# A nanobody against the helical face of an Hpt domain

The binder covers a helical surface of an Hpt domain-containing protein from Gammaproteobacteria. On the target, L12, L15, I16 and L26 form a hydrophobic patch, E33, D36 and D40 an acidic stretch, and R54, R55 and R84 a basic edge. H58, S59, S62 and D66 run along one helix through the site.

Target sequence: MNNIDMRALDQLQELIGGDKETLHELIATFLEEGTDIVADMQTALPDSDVDLLRRSAHSLKSSAQDFGAVKLSSLCAALESRCRTEWPDEAAEQVSMVAESFESARDSLSSYLSNNSSE

Starting nanobody (VHH) sequence: QVKLEESGGGLVQAGGSLRLSCAASERDDDWDAMAWFRQAPGAEREFVAVITLFRGSTYYADSVKGRFTISRDNAKVTVYLQMNNLKREDTAVYFCAVSEGFFVSILERAELYWGQGTQVTVSS

Predicted complex (target, then binder):
Amino acid sequence: MNNIDMRALDQLQELIGGDKETLHELIATFLEEGTDIVADMQTALPDSDVDLLRRSAHSLKSSAQDFGAVKLSSLCAALESRCRTEWPDEAAEQVSMVAESFESARDSLSSYLSNNSSE
Amino acid sequence: QVKLEESGGGLVQAGGSLRLSCAASERDDDWDAMAWFRQAPGAEREFVAVITLFRGSTYYADSVKGRFTISRDNAKVTVYLQMNNLKREDTAVYFCAVSEGFFVSILERAELYWGQGTQVTVSS
Repeated sequence: MNNIDMRALDQLQELIGGDKETLHELIATFLEEGTDIVADMQTALPDSDVDLLRRSAHSLKSSAQDFGAVKLSSLCAALESRCRTEWPDEAAEQVSMVAESFESARDSLSSYLSNNSSE
Repeated sequence: QVKLEESGGGLVQAGGSLRLSCAASERDDDWDAMAWFRQAPGAEREFVAVITLFRGSTYYADSVKGRFTISRDNAKVTVYLQMNNLKREDTAVYFCAVSEGFFVSILERAELYWGQGTQVTVSS
């Protein structure tokens, strides 16, 4: 199942002037930042740091939208929403689901980069 | 309502430098990015540079890559645009913008909060 909405990648590429190399650099940046953001979410768990968890979820939701990671974005939106009222009882499970979805998006985008390299 | 105040514009000779600043009147943790746009007389407003507020990632229009640097002050909601090797085609009103979205929201100019603009004029 394709977990990346290719229309989002096409849109982003068009917005940056069609430059494939630039699109690939943005994808690489997203994957690097996403790794750090998921780590921040995990760091928030022991101390119930709701502000860090909320901000992390918000940021990853936004970047995931840009790169067509629609499931990842939806999971982050749900986590962000829960954090606006109080620490979610299921925070560790929600972070685990986000991490798993991010790994899936990473695999798909890495394949995209391999299939479109040198173009 | 957030207010963005640009400053640092002015008249400069080609090859010169200017540093623009944009200060926001308040902080909002839901903001994802701040950006600079510019508008020359008779032209559409065009993207110049963007910086993400959580991790500080940047992206530049091709016309300014290598000459302009966007940066931010983590202690304040303030972004800067260092403009080097200015050219006559850089003459424009420069606008600061803030978004609750990432690159796509900025590049599509979707639901942005805009400043009033500051004039940059590059003479020969």

All structures and binding effects described here come from computation, not measurement. Residues are numbered sequentially along each chain, without an antibody numbering scheme. Every mutation is in the binder, and each variant is built on and compared with the incumbent, the best design up to that point.

## The H58 helix and neighbouring E33

D32E lengthens a CDR1 aspartate that hydrogen-bonds to target H58 and S62. Predicted affinity after D32E stands about level with that of the starting design, which remains the incumbent. The glutamate hydrogen-bonds to target H58 and S59 and packs against both. Exchanging one serine partner for another appears to be an even trade.

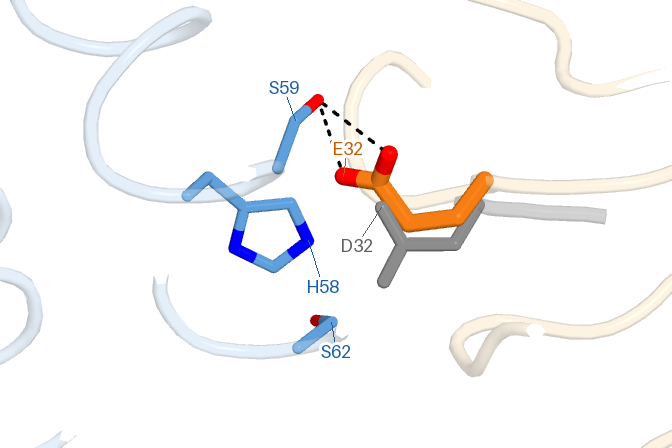
D32E beside target H58, S59 and S62, with the old side chain in gray, the new one in orange and target residues in blue. Each close-up shows one of several predicted models, with close polar atoms joined by dashes; the description keeps to bonds found in a majority of the models.

F102Y adds a hydroxyl to a CDR3 ring that rests on target S62, S63 and D66. Within the binder, this change increases predicted affinity for the target, and the variant becomes the incumbent. Tyrosine keeps those contacts, reaches target F67 and hydrogen-bonds to target E33. Elsewhere, binder F54 meets target L52, and binder K65 forms a salt bridge with target E25. The hydroxyl probably helps by giving an already well-seated ring a polar anchor.

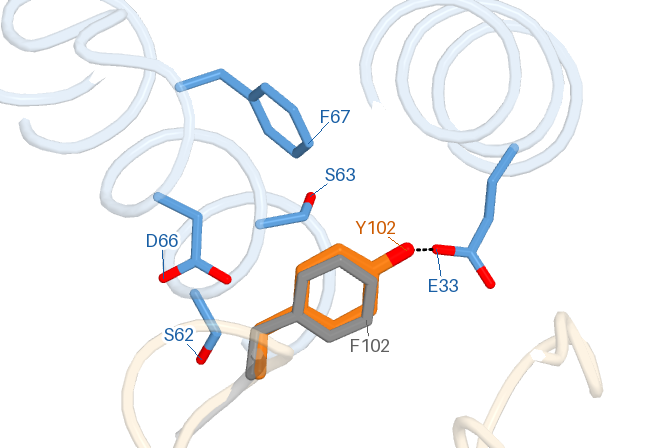
F102Y with target E33, S62, S63, D66 and F67.

T52S removes a methyl group from a CDR2 threonine that hydrogen-bonds to target E33. Put simply, T52S is expected to make the binder stick less tightly, and it is discarded. Serine has no steady contact with the target, and the newly acquired F54 and K65 contacts disappear, as does the packing of binder Y102 on target S62. The smaller side chain may support the surrounding loop less well.

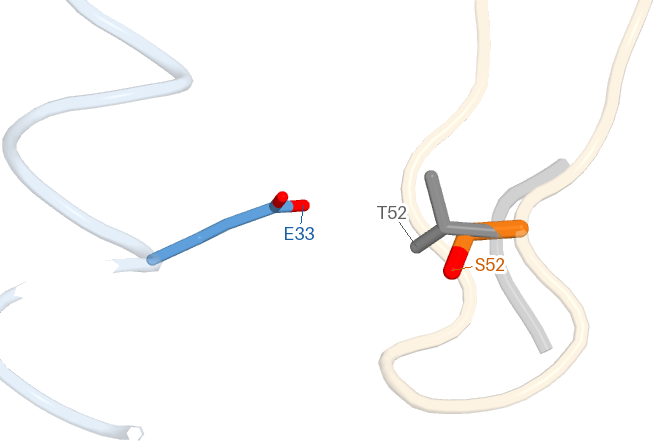
T52S near target E33.

## Charged and hydrophobic flanks

D30Q neutralises a CDR1 aspartate that forms a salt bridge with target R84 but also lies near the like charge of target E80. It packs on target H58 and makes a backbone hydrogen bond there. As a result of D30Q, modelled affinity is neither appreciably gained nor lost, so the incumbent stays. Glutamine preserves the H58 contacts while shedding both the attraction and the repulsion, which plausibly cancel.

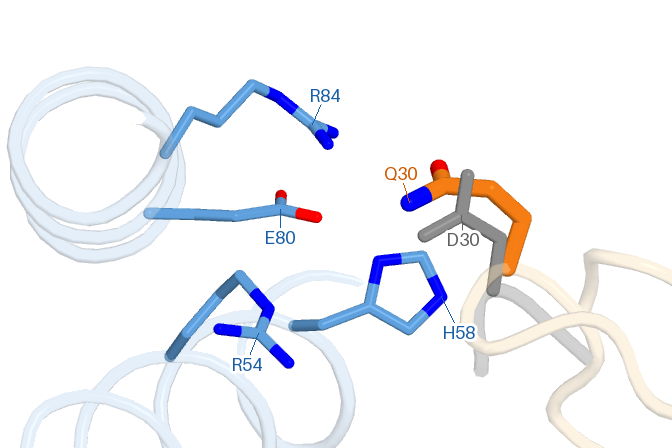
D30Q among target R54, H58, E80 and R84.

L107I moves the branch point of a CDR3 side chain that lies against target L15. Following L107I, the binder is predicted to bind more weakly, and leucine is retained. Isoleucine still touches L15, so the contacts do not explain the decline. Side-chain shape may matter here beyond hydrophobicity alone.

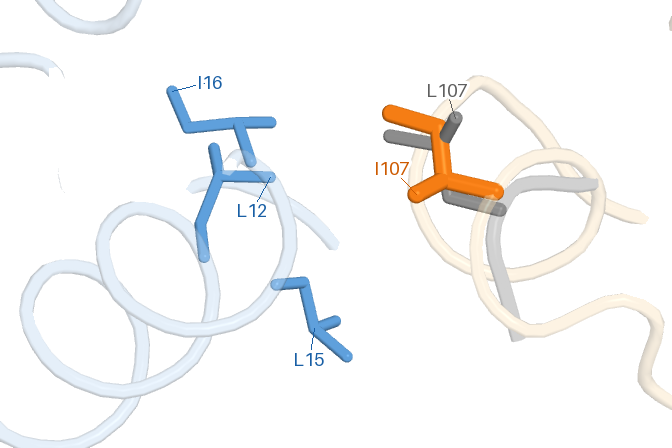
L107I against target L12, L15 and I16.

T52D replaces the CDR2 threonine bonded to target E33 with an acid. Computed affinity after T52D stands far below that of the incumbent, and the mutation is dropped. The hydrogen bond gives way to a close approach of like charges. Binder Y102 also loses its hold on target E33 and S62, and binder F54 leaves target L52. Repulsion from E33 is the likely cause, with disruption spreading to the neighbouring loop.

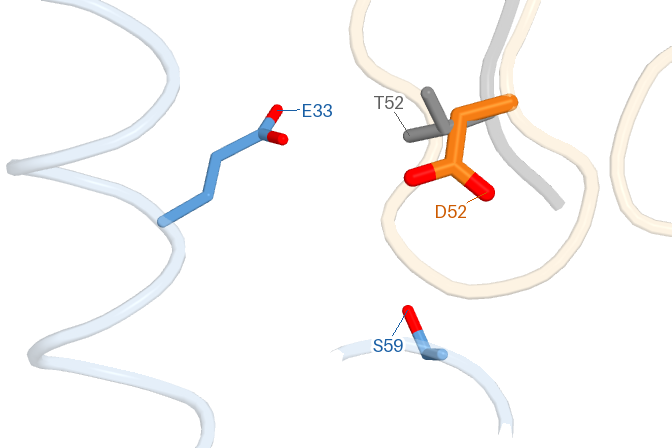
T52D with target E33 and S59.

D29Q removes the charge from a CDR1 aspartate that forms a salt bridge with target R54. The change does not appreciably alter the binder's predicted affinity, and the incumbent stands. Glutamine hydrogen-bonds to the same arginine, suggesting that a neutral polar partner is sufficient at this edge.

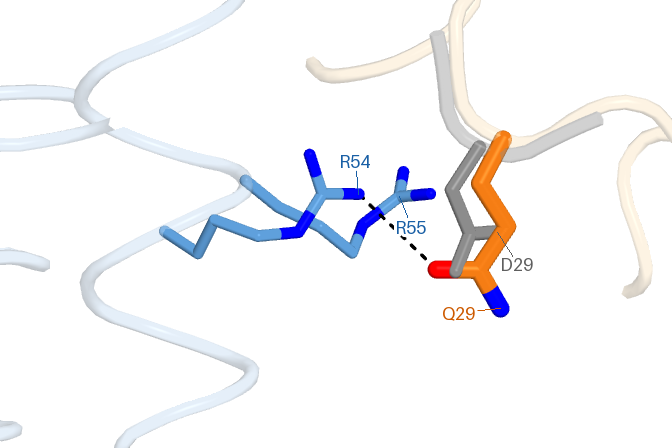
D29Q beside target R54 and R55.

## Polar contacts across the loops

D32E + E108K revisits the CDR1 aspartate bonded to target H58 and S62, and also reverses the charge of a CDR3 glutamate that hydrogen-bonds to target Q11 and packs on L15. In simple terms, the pair is predicted to make the binder stick more tightly, and both mutations enter the incumbent. Binder E32 bonds to target H58 and S59 and packs on these and on S62. Binder K108 keeps the L15 contact without the Q11 bond, while binder F103 gains contact with target T29.

Lysine may suit this generally acidic target, although it forms no salt bridge. D32E made little difference alone, but that comparison preceded F102Y and E108K is never tested separately, so the credit belongs to the pair.

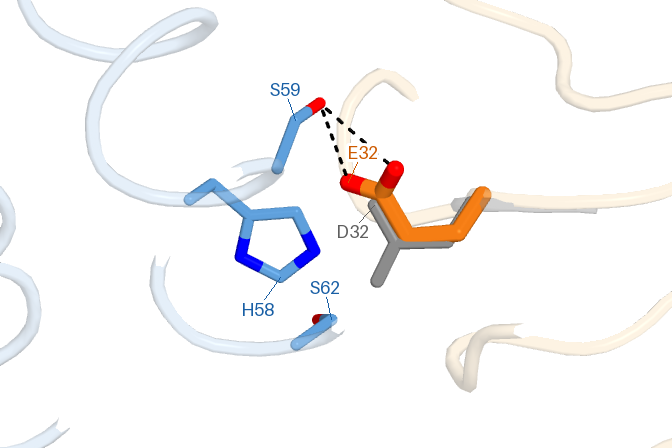
The D32E mutation of this pair, with target H58, S59 and S62.

G56I + S57I puts branched hydrophobic residues into CDR2, where the glycine only grazes target E33 and the serine hydrogen-bonds to it. As a result, predicted affinity is lost, and neither mutation is kept. Binder I56 finds no steady partner, and I57 packs on target T29 and E33 without a hydrogen bond. Binder T52 also loses its bond to E33, Y59 leaves target L26, and K65 loses its salt bridge. Binder D29 gains packing on target R55, but binder K76 approaches that same positive charge. Covering a carboxylate with nonpolar groups could be responsible, as could stiffening the loop by replacing glycine.

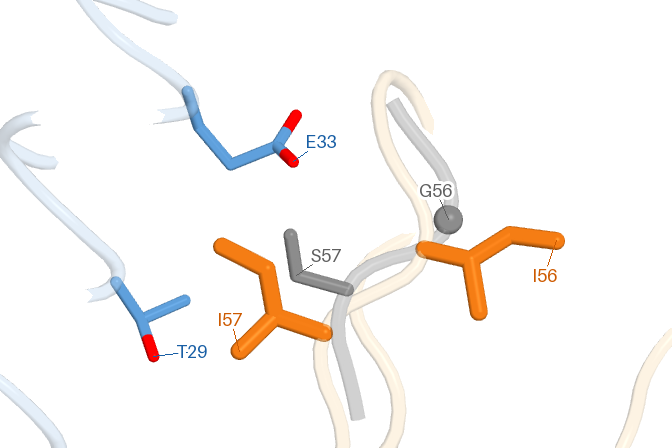
G56I + S57I near target T29 and E33.

D29F + E100Q changes the CDR1 aspartate paired with target R54 and a CDR3 glutamate that only brushes target H58 and S62. Following these mutations, the modelled binder binds more weakly, and the incumbent is unchanged. Phenylalanine makes no steady contact, and Q100 remains as marginal as the glutamate. Binder V104 loses target L15, and the K65 salt bridge breaks. Since glutamine was tolerated at position 29, leaving R54 without that polar partner is a plausible cost, though E100Q may contribute.

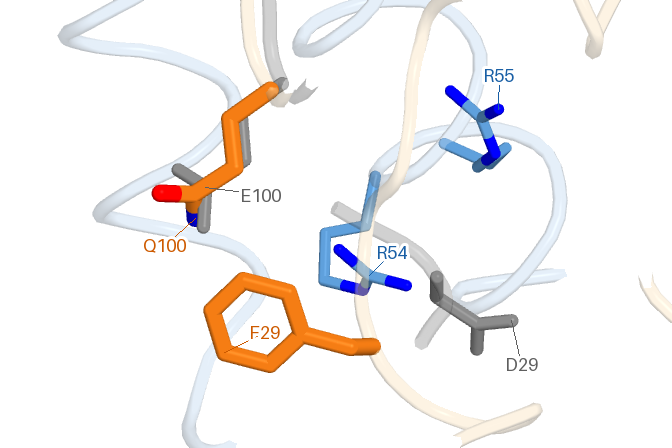
D29F + E100Q, shown with target R54 and R55.

F54Y + E100S adds a hydroxyl to the CDR2 ring lying on target I37, R55, S56 and S59, and shortens the same lightly engaged CDR3 glutamate. Expected affinity after the pair stands roughly level with that of the incumbent, so neither is adopted. Tyrosine hydrogen-bonds to target D40 and S56 and still packs on I37 and S59, but no longer on target R55. The binder's own R55 loses target I37, and S100 scarcely reaches the target. The new bonds may merely offset the lost packing.

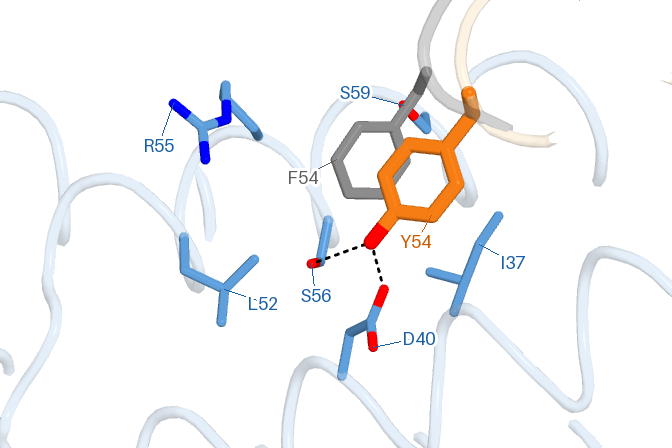
F54Y from this pair, with target I37, D40, L52, R55, S56 and S59.

## CDR3 from the L15 patch to D66

L107H places a polar ring where leucine rests on target L15. Within the binder, the change decreases computed affinity, and it is set aside. Histidine still packs on L15, and binder F103 gains target L12 and I16. However, binder D30 loses its packing on target H58, E32 its bond to H58, and T52 its bond to target E33. Together with L107I, this suggests that leucine fits the site in a way that simply touching L15 does not reproduce.

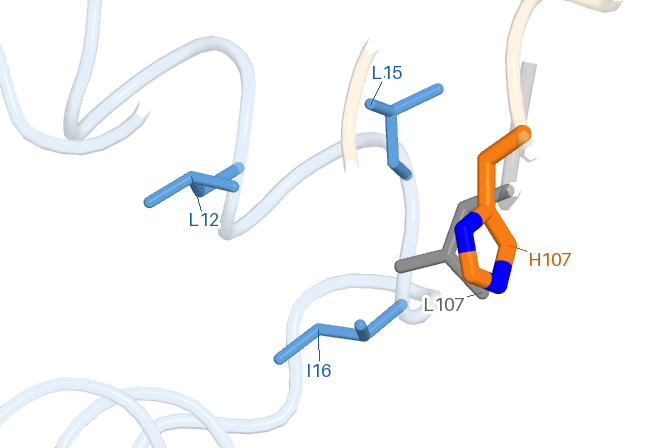
L107H against target L12, L15 and I16.

Y102G removes the side chain that hydrogen-bonds to target E33 and packs on E33, S62, S63, D66 and F67. Put simply, the binder is predicted to stick less tightly, and tyrosine stays. Glycine makes only glancing contact with D66. Binder F103 and V104 both lose their backbone hydrogen bonds to that aspartate, and V104 leaves target L15. The ring therefore seems to hold the adjoining backbone in place as well as cover the target surface.

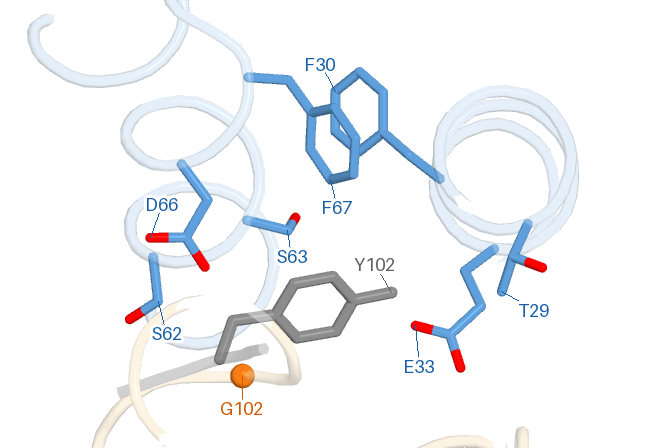
Y102G with target T29, F30, E33, S62, S63, D66 and F67.

F103L substitutes a smaller aliphatic side chain for a ring that packs on target L26 and T29, at a position whose backbone bonds to target D66. As a result of F103L, predicted affinity is gained, and this variant becomes the incumbent. Leucine keeps L26 and the backbone bond while exchanging T29 for target L12. Binder Y59 gains packing on target I16, and binder D29 on target R54. Leucine probably nests more comfortably in the aliphatic patch.

The D30, E32 and T52 contacts lost with L107H are lost here too, so their loss is unlikely to explain that earlier decline by itself.

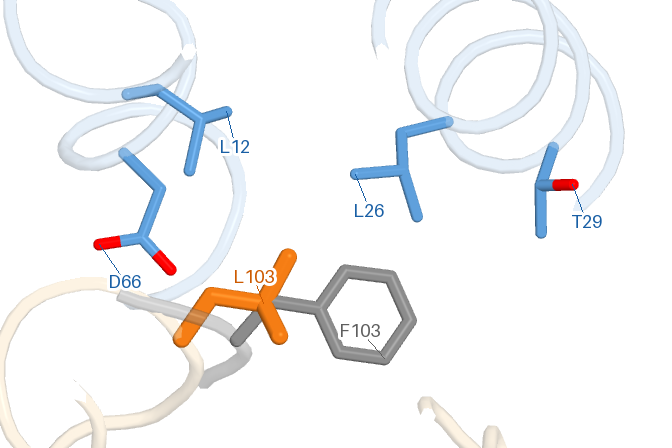
F103L among target L12, L26, T29 and D66.

## Loop residues bordering the interface

T52N puts an amide in place of the CDR2 threonine, which in the current incumbent has no steady target contact. Following T52N, the binder is expected to bind about as strongly as before, and threonine is kept. Asparagine only skims target S59. Binder E100 and Y102 gain backbone bonds to target H58 and S62, respectively, and binder R55 packs on target E33, while binder D29, E32 and Y59 each lose some packing. Asparagine resembles aspartate in shape, so its tolerance supports charge as the problem with T52D, although the backgrounds differ.

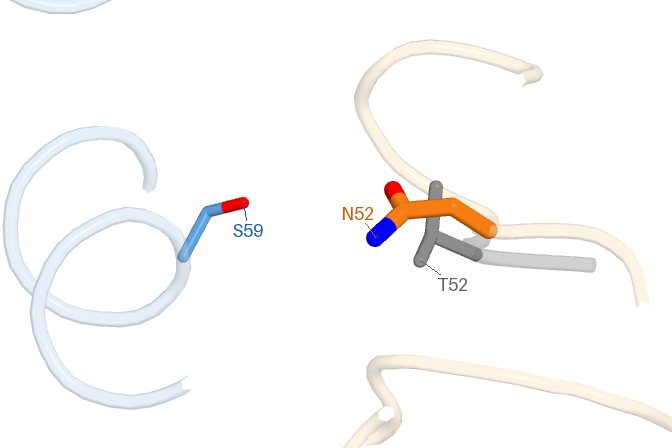
T52N near target S59.

S105A removes the hydroxyl from a CDR3 serine that has no stable partner on the target. Predicted affinity after S105A stands about level with that of the incumbent, which is retained. Alanine is equally unengaged, so the hydroxyl appears to contribute little.

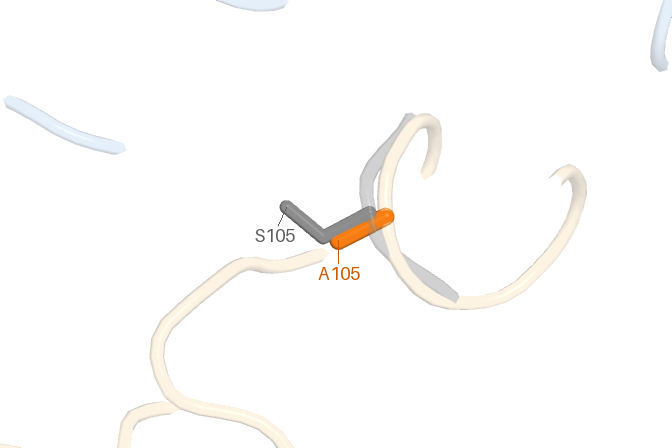
S105A, with no target residue close enough to be drawn.

D28N neutralises a CDR1 aspartate that also lacks steady target contact. The change leaves the binder's modelled affinity essentially unaltered and is not carried forward. Asparagine gains no partner, and the charge is probably too far from the target to matter much.

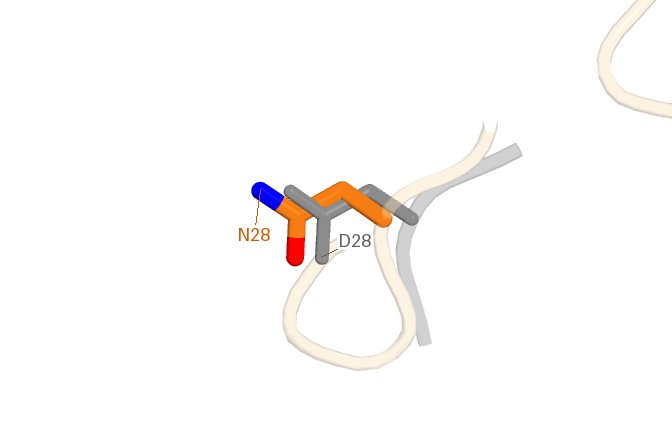
D28N, with no target residue near enough to appear.

## The complete interface

The best design carries D32E + F102Y + F103L + E108K. Its predicted binding is far better than that of the starting nanobody, and its interface is modelled with confidence.

Final sequence: QVKLEESGGGLVQAGGSLRLSCAASERDDDWEAMAWFRQAPGAEREFVAVITLFRGSTYYADSVKGRFTISRDNAKVTVYLQMNNLKREDTAVYFCAVSEGYLVSILKRAELYWGQGTQVTVSS

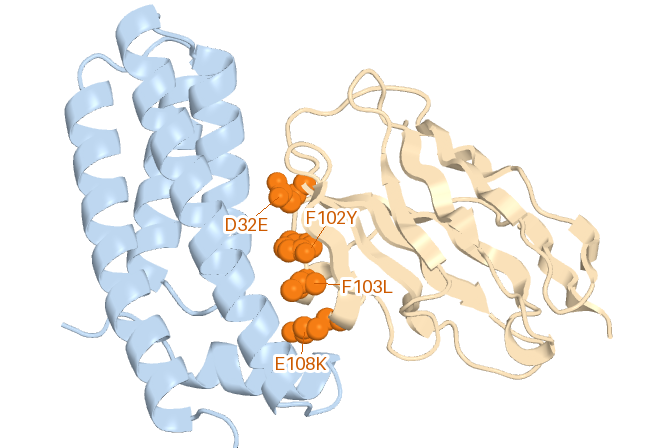
The final complex, with the target in pale blue, the binder in pale orange and side chains that differ from the start as orange spheres.

The predictions favor a CDR3 that fits the target's hydrophobic patch while its backbone at positions 103 and 104 bonds to target D66. Leucine is preferred at 103, against target L12 and L26, and at 107, against target L15, which binder V104 also covers. Tyrosine is the best residue tested at 102, although its contacts are not among the steady ones in the final model. Glutamate at 32, on target H58, S59 and S62, and lysine at 108 are favored as a pair.

Around this core, the models suggest polar partners for the target's charges: serine at 57 for E33, arginine at 55 for D40, and aspartate or glutamine at 29 for R54. Positions 28, 30 and 105 tolerate the mild changes tried, and position 52 suits threonine or asparagine. The predictions weigh most heavily against an acid at 52, beside target E33. They also disfavor serine there, glycine at 102, isoleucine or histidine at 107, and the paired mutations that place bulky nonpolar residues next to target E33 or R54.